# Interface mutations in a nanobody modelled against a bacterial dehydratase

The starting design is a 113-residue nanobody (VHH), modelled with its three CDR loops against β-strands of a Paenibacillaceae 3-hydroxyacyl-[acyl-carrier-protein] dehydratase.

Target sequence: MEIPVTSVLPHRYPFLLIDRVTEVEPGVWARGYKNVSINEWFFQGHFPDEPIMPGVFIAEAMGQLGAFAIHKPDQAPSVGMIASMKEIKFNKPVGPGDRLDLFYEVMSHKGPFVKGNAQASVNGETVAKVAEMIVFLKGAEGK

Starting nanobody: QVQLQESGGGLVQPGGSLRLSCAASGTNLGYYLSGWYRQAPGKERELVASINSNGRTRYAESVEGRFTISRDNVKNTLYLQMNSLKPEDTAMYYCRDIPRDSWGQGTQVTVSS

Backbone model:
């Protein structure tokens, strides 16, 4: 299944961090990826002599993928904001030329709050994980 | 490296049972979403059953009530108990570590009289 990324996410350049969504079980989990280019804007400052993708942007990418795990086809897209993260680990640096594979699984959905877990990998090796990410869905209060 | 090895396939008559096993190394099946997929001749590979880190299971509609996914965290092994087998269940069955997209080699299940 091919899902246009911008049909679900409001994010745009330079803060859209998902190239493709490859697998989705709506309401349950999703997989996708970002190709990390030498030309990424954040390498200008992080770091001038050693390009390393900032860990917080890896976490943001996992959160953006989460929108596809949360989104159901019969609903309008919501703006999701990361409310909290627990047990964040960055296992290996990510740099130019890496394909950053992303995974998000919904653990519970209560009102406007979604709890999930997330993981990022390069060549099958985990580079980051979040044991618990809570996303607040703006505009979903009272639903 | 994640390595997954399926076993337990074979020939069985309609109404029969089989238990598939998937031995894992390089991953801990108790920590990650994992599942069983199948691919019949001429068809696309489909999810049959999955189990997450909390033990929550999900099943394809076509097998619900007949198949049971489980795991043994001590042996690091994923299982699929298949009961009331039908000719439609004939397929190559694969084990998968879903977050890392790692697959086993498959084990053939054939249901025929």
């Amino acid at each position: 299944m091919e899902i246009p990324v911008t049909s679900v996410l409001p994010h745009r350049y330079p803060f859209l961090l998902i190239d493709r969504v490859t697998e989705v079980e709506p309401g349950v989990w999703a997989r996708g990826y970002k190709n990390v280019s030498i030309n990424e804007w954040f390498f200008q400052g992080h770091f001038p002599d050693e390009p390393i993708m900032p860990g917080v942007f890896i976490a943001e990418a996992m959160g953006q993928l989460g929108a596809f795990a949360i989104h159901k086809p019969d609903q309008a897209p919501s703006v999701g904001m990361i409310a909290s993260m627990k047990e964040i680990k960055f296992n290996k640096p990510v740099g130019p030329g890496d394909r950053l594979d992303l995974f998000y699984e919904v653990m519970s959905h209560k009102g406007p709050f979604v709890k999930g877990n997330a993981q990022a990998s390069v060549n099958g090796e985990t580079v980051a994980k979040v044991a618990e990410m809570i996303v607040f869905l703006k505009g979903a209060e009272g639903k | 490296q994640v390595q997954l090895q399926e076993s337990g396939g074979g020939l069985v008559q309609p109404g029969g049972s089989l238990r598939l096993s998937c031995a894992a190394s390089g991953t801990n099946l108790g920590y990650y979403l994992s599942g069983w997929y199948r691919q019949a001749p001429g068809k696309e590979r489909e999810l049959v059953a999955s189990i997450n880190s909390n033990g929550r299971t999900r099943y394809a509609e076509s097998v619900e009530g007949r198949f049971t996914i489980s795991r043994d965290n001590v042996k690091n092994t994923l299982y699929l108990q298949m009961n009331s087998l039908k000719p439609e269940d004939t397929a190559m069955y694969y084990c998968r570590d879903i977050p890392r997209d790692s697959w086993g080699q498959g084990t053939q299940v054939t249901v025929s009289s």

Numbering is sequential along each chain, with no antibody scheme applied. Binder Leu33 (CDR1) and Ile98 (CDR3) rest on the target's aromatic pair, Trp29 and Phe103. CDR2 meets target Val28, Glu105 and Met107, while the charged residues of CDR3 lie near target Glu23 and Arg31. All structures and binding changes are computed predictions, not measurements. Each round mutates the best design so far, called the reference.

## The aromatic patch and surrounding loops

Round 1 tests Leu33Val/Arg58Tyr/Arg96Lys. Leu33 covers the aromatic pair, Arg58 in CDR2 leans on target Val28, and Arg96 in CDR3 forms a salt bridge with target Glu23. This binder should bind far less avidly than the reference. The model cannot place it reliably, and no single mutation can be blamed.

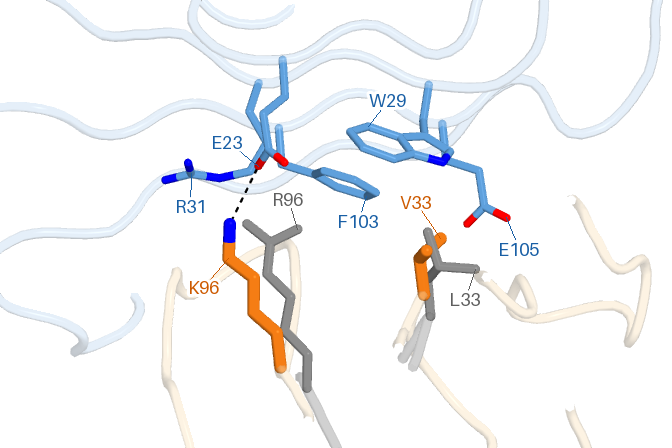
Leu33Val and Arg96Lys are shown with old side chains in gray, new ones in orange, and target residues, including Glu23, Trp29 and Phe103, in blue. In every panel, a dashed line is a polar contact in that particular model; some don't hold up in repeat predictions, and the text doesn't count them.

Round 2 introduces Asn54Gln/Pro99Ala/Arg100Ser. Asn54 in CDR2 touches target Met107. In CDR3, Pro99 contacts target Phe103 and Gln119 and makes a backbone hydrogen bond to Arg31, while Arg100 only grazes the surface. Swapping in these residues is predicted to leave a much weaker binder. Its pose is uncertain, and the three effects cannot be separated.

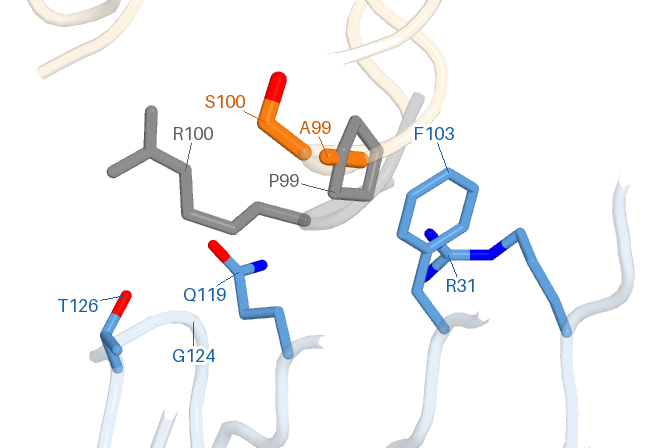
Pro99Ala and Arg100Ser appear beside target Arg31, Phe103, Gln119 and Thr126.

Round 3 makes Tyr32His/Arg96Gly/Ile98Gly. Tyr32 in CDR1 skims target Gln119 and Lys129, Arg96 pairs with Glu23, and Ile98 covers the aromatic pair while hydrogen-bonding through the backbone to target Arg31. The combination greatly weakens predicted binding, and no dependable pose emerges. Two glycines plausibly remove packing and charge pairing while making CDR3 floppier.

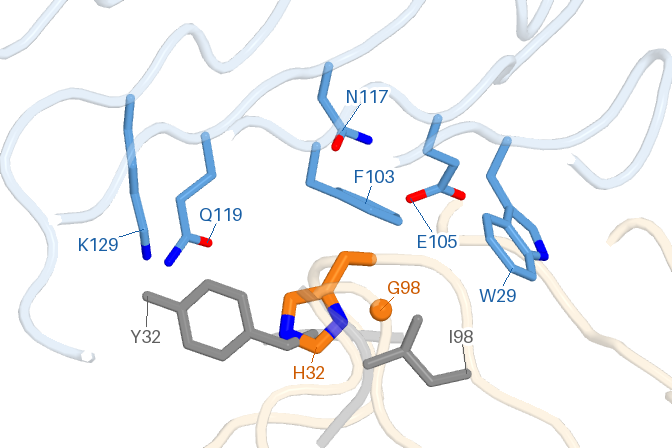
Tyr32His and Ile98Gly are drawn with target Trp29, Phe103, Gln119 and Lys129.

Round 4 tests Pro99Ser alone, replacing the ring that lies on target Phe103 and Gln119. The variant's modelled grip is looser than before, and its placement is unresolved. Proline probably supplies both nonpolar contact and a backbone constraint that serine lacks.

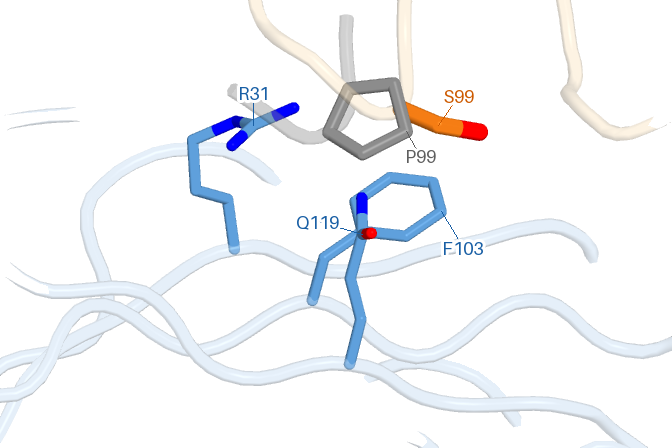
Pro99Ser is shown with target Arg31, Phe103 and Gln119.

Round 5 combines Leu33Ser/Arg96Ser/Pro99Ala, at positions contacting the target's aromatic pair, Glu23 and Phe103, respectively. After these mutations, the binder is expected to bind far more loosely. There is no reliable pose to inspect, but losing hydrophobic cover and a salt bridge together is a reasonable explanation.

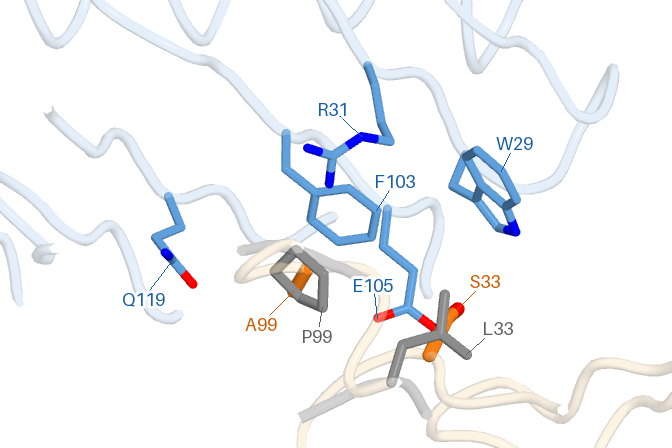
Leu33Ser and Pro99Ala appear with target Trp29, Phe103 and Gln119.

Round 6, still on the starting design, tests Tyr32Phe/Leu33Ile/Ser53Val. Tyr32 has only marginal contacts, Leu33 sits on the aromatic pair, and Ser53 in CDR2 brushes target Met107. The prediction flags this variant as probably tighter, and it becomes the reference.

Phe32 now packs against target Phe103, Asn117, Ala118 and Gln119. Ile33 keeps the aromatic contacts, Val53 rests on Met107, and both make backbone hydrogen bonds to target Glu105. Binder Tyr31 gains a backbone hydrogen bond to target Asn117, and binder Asp101 a salt bridge to target Arg31, while binder Asn52 and Pro99 lose their hydrogen bonds. Closer seating of CDR1 may explain the gain, although this round isolates no mutation.

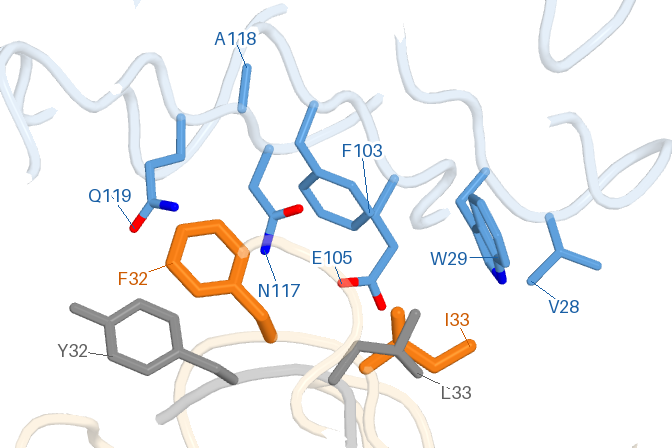
Leu33Ile and Tyr32Phe are drawn with target Trp29, Phe103, Glu105, Asn117 and Gln119.

## The charged contacts

Round 7 makes Arg96Ile, removing a charge that pairs with target Glu23 but also lies near the like-charged Arg31. This binder should bind far less avidly than the reference. It has no well-defined pose, and the result suggests that the salt bridge outweighs any repulsion.

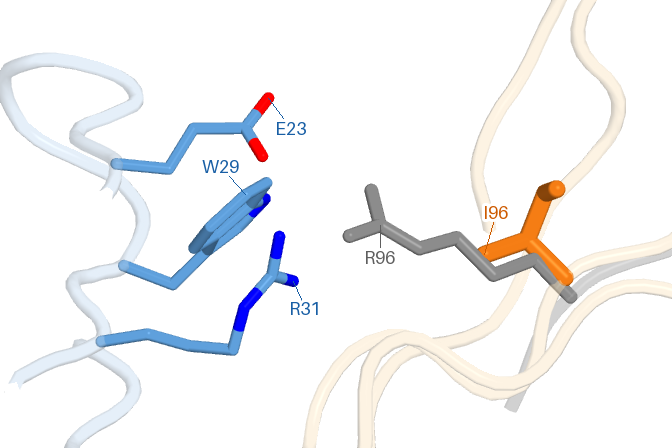
Arg96Ile is shown with target Glu23, Trp29 and Arg31.

Round 8 tests Arg58Glu. In the reference, Arg58 touches target Val28 and forms a salt bridge with Glu25. Swapping in glutamate is predicted to leave a much weaker binder. The model finds no convincing placement, possibly because an attractive pair has become two neighbouring acids.

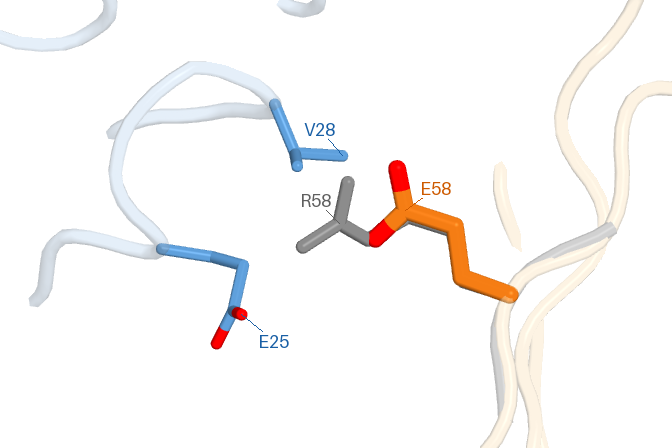
Arg58Glu, laid onto the earlier design's pose, appears beside target Glu25 and Val28.

Round 9 introduces Asp101Tyr in CDR3, where the aspartate pairs with target Arg31 while sitting near the acidic Glu23. The mutation sharply weakens computed binding and leaves the pose undetermined. Tyrosine cannot replace the salt bridge, and its bulk may add a further cost.

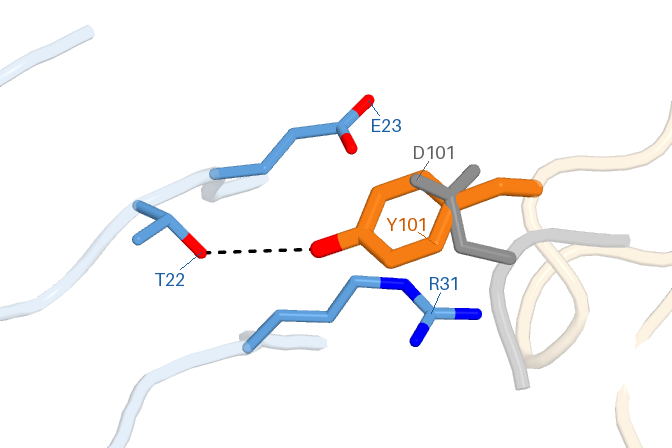
Asp101Tyr is drawn with target Thr22, Glu23 and Arg31.

Round 10 combines Tyr31Ile/Arg96His/Asp101Arg. Binder Tyr31 makes a backbone hydrogen bond to target Asn117, and the other two positions hold the CDR3 salt bridges. The variant's predicted grip is far looser than before. Its contacts cannot be assigned, but mostly neutral histidine should pair poorly with target Glu23, and the new arginine could repel target Arg31.

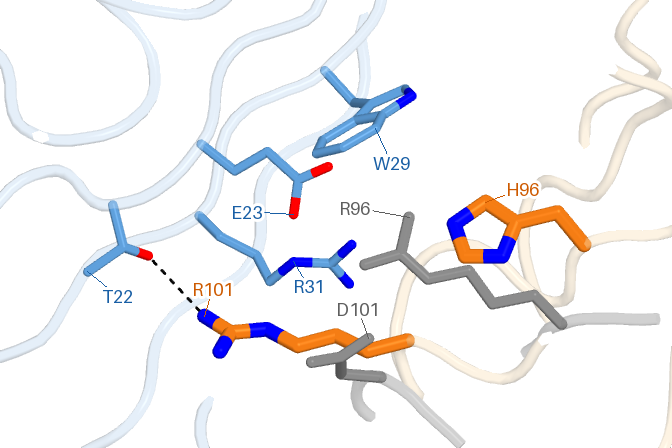
Asp101Arg and Arg96His appear with target Glu23, Trp29 and Arg31.

Round 11 tests Asp101Pro, again replacing the partner of target Arg31. After this mutation, the binder is expected to bind more loosely, and its orientation is uncertain. Every replacement tried here removes the carboxylate, which points to the salt bridge as the common loss.

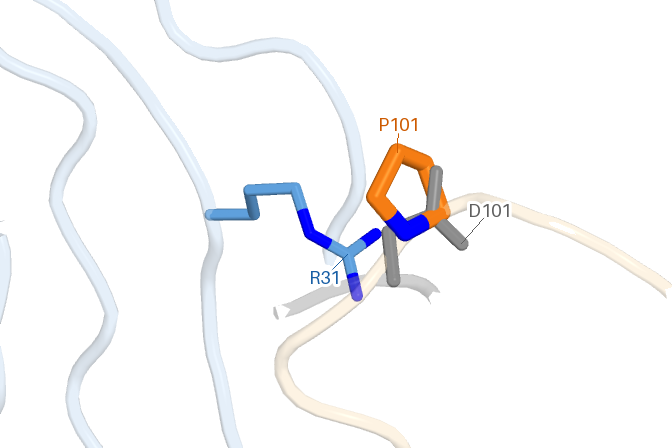
Asp101Pro is shown beside target Arg31.

## Side chains along CDR2 and CDR3

Round 12 makes Val53Leu, where valine rests on target Met107 and makes a backbone hydrogen bond to Glu105. The model flags it as probably looser than the reference. Leu53 only skims target Glu105 and Asn117. Binder Asn52 regains its bond to Glu105, but binder Tyr31, Phe32 and Ile33 lose contacts with target Asn117, Phe103 and Trp29, respectively. The longer side chain may push CDR1 out of position.

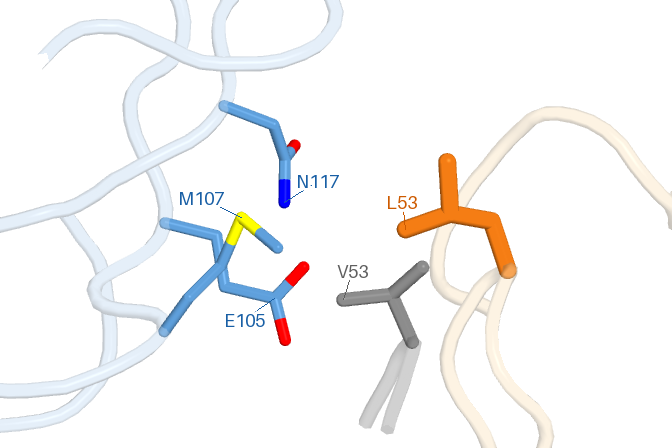
Val53Leu is drawn with target Glu105, Met107 and Asn117.

Round 13 tests Arg100Ser alone. In the reference, Arg100 lies against target Gln119 and hydrogen-bonds to Thr126. The binder with serine is predicted to bind more avidly and becomes the reference. Ser100 makes no persistent target contact, so the contacts do not explain the gain. The same mutation was part of round 2, showing how an unfavourable combination can contain a change that helps in another setting.

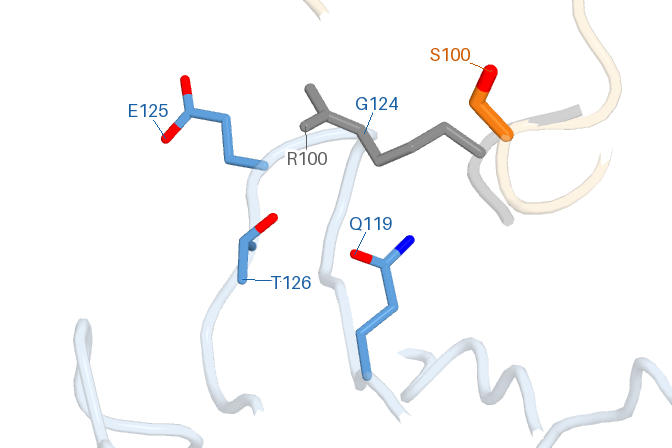
Arg100Ser appears with target Gln119, Gly124, Glu125 and Thr126.

Round 14 introduces Arg58His, at a position that touches target Val28 in the current reference. Swapping in histidine is expected to leave a weaker binder. His58 keeps that contact, binder Asn52 gains contacts with target Glu105, Val106 and Met107, and binder Tyr31 loses one with target Lys129. Arginine's reach and charge near target Glu25 may matter, although that salt bridge appears in only some models.

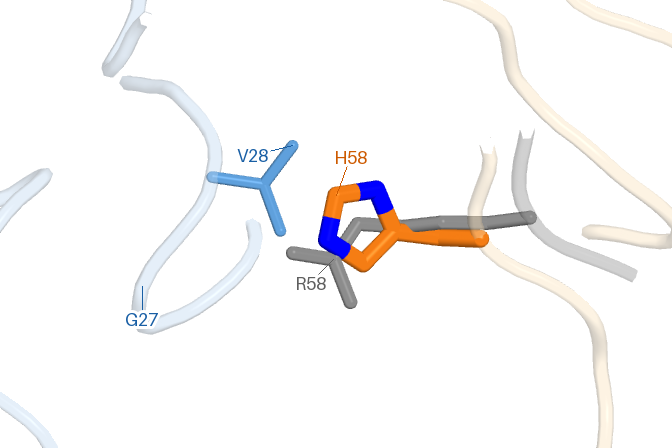
Arg58His is shown with target Gly27 and Val28.

Round 15 tests Arg96Lys alone, changing the residue that pairs with target Glu23 near Arg31. The mutation weakens predicted binding. Lys96 keeps both the salt bridge and the nearby like charge, so the contacts leave the loss unexplained. Arginine's broader guanidinium group may offer better geometry.

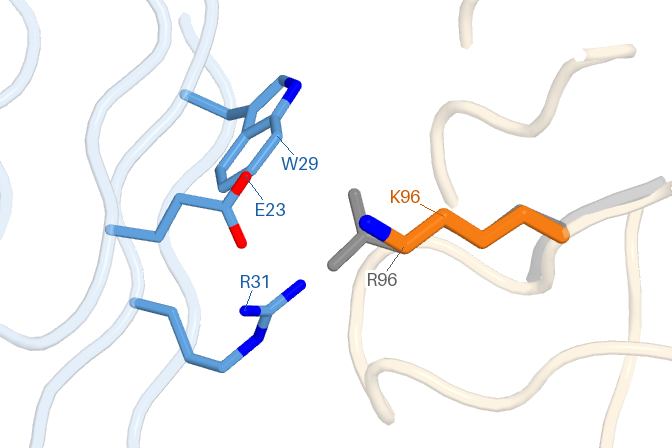
Arg96Lys is drawn with target Glu23, Trp29 and Arg31.

Round 16 makes Val53Ser, restoring the starting residue where valine contacts target Met107 and Glu105. The variant's modelled grip is tighter than before, and the mutation is kept. Ser53 retains the backbone hydrogen bond to Glu105 and adds one from its side chain. Binder Asn54 now touches Met107, and Phe32 trades contact with target Lys129 for Glu105. A small hydrogen-bond donor seems to suit this acidic neighbour better than valine or leucine.

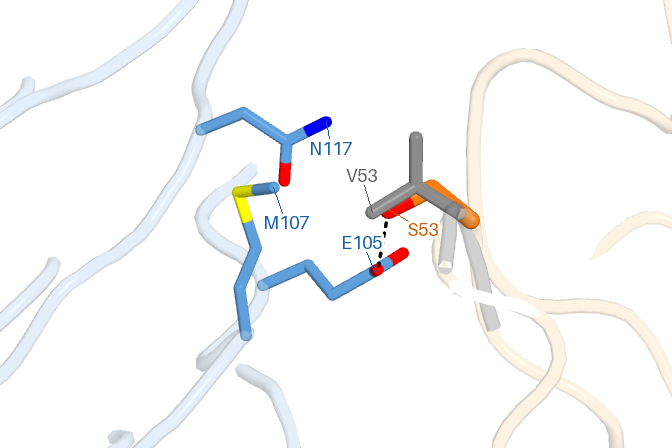
Val53Ser appears with target Glu105, Met107 and Asn117.

## The interface as a whole

The best design carries Tyr32Phe/Leu33Ile/Arg100Ser. It is predicted to bind far better than the starting nanobody, with moderate confidence in the modelled interface.

Final nanobody: QVQLQESGGGLVQPGGSLRLSCAASGTNLGYFISGWYRQAPGKERELVASINSNGRTRYAESVEGRFTISRDNVKNTLYLQMNSLKPEDTAMYYCRDIPSDSWGQGTQVTVSS

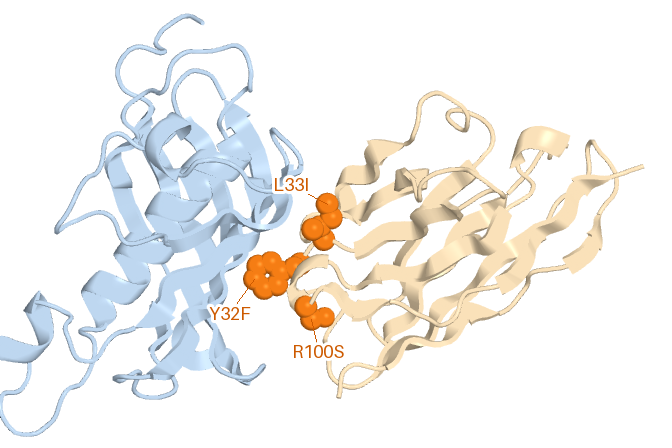
The final complex shows the target in pale blue, the binder in pale orange, and side chains that differ from the start as orange spheres.

The predictions favor a nonpolar centre, with binder Ile33 and Ile98 over target Trp29 and Phe103, and Phe32 and Pro99 adding cover on Phe103. Beside it, they favor backbone hydrogen bonds from CDR1 to target Glu105 and Asn117, and a small donor at binder position 53. They also favor complementary charges, with binder Arg58, Arg96 and Asp101 facing target Glu25, Glu23 and Arg31, respectively. At binder position 100, serine is preferred to arginine despite making no lasting contact.

The predictions argue against neutralising or reversing those three charges, and even against lysine at binder position 96. Leucine at 53 and serine at 99 are also disfavored. Smaller side chains at 33 and 98 look unpromising, although that evidence comes only from combined mutations.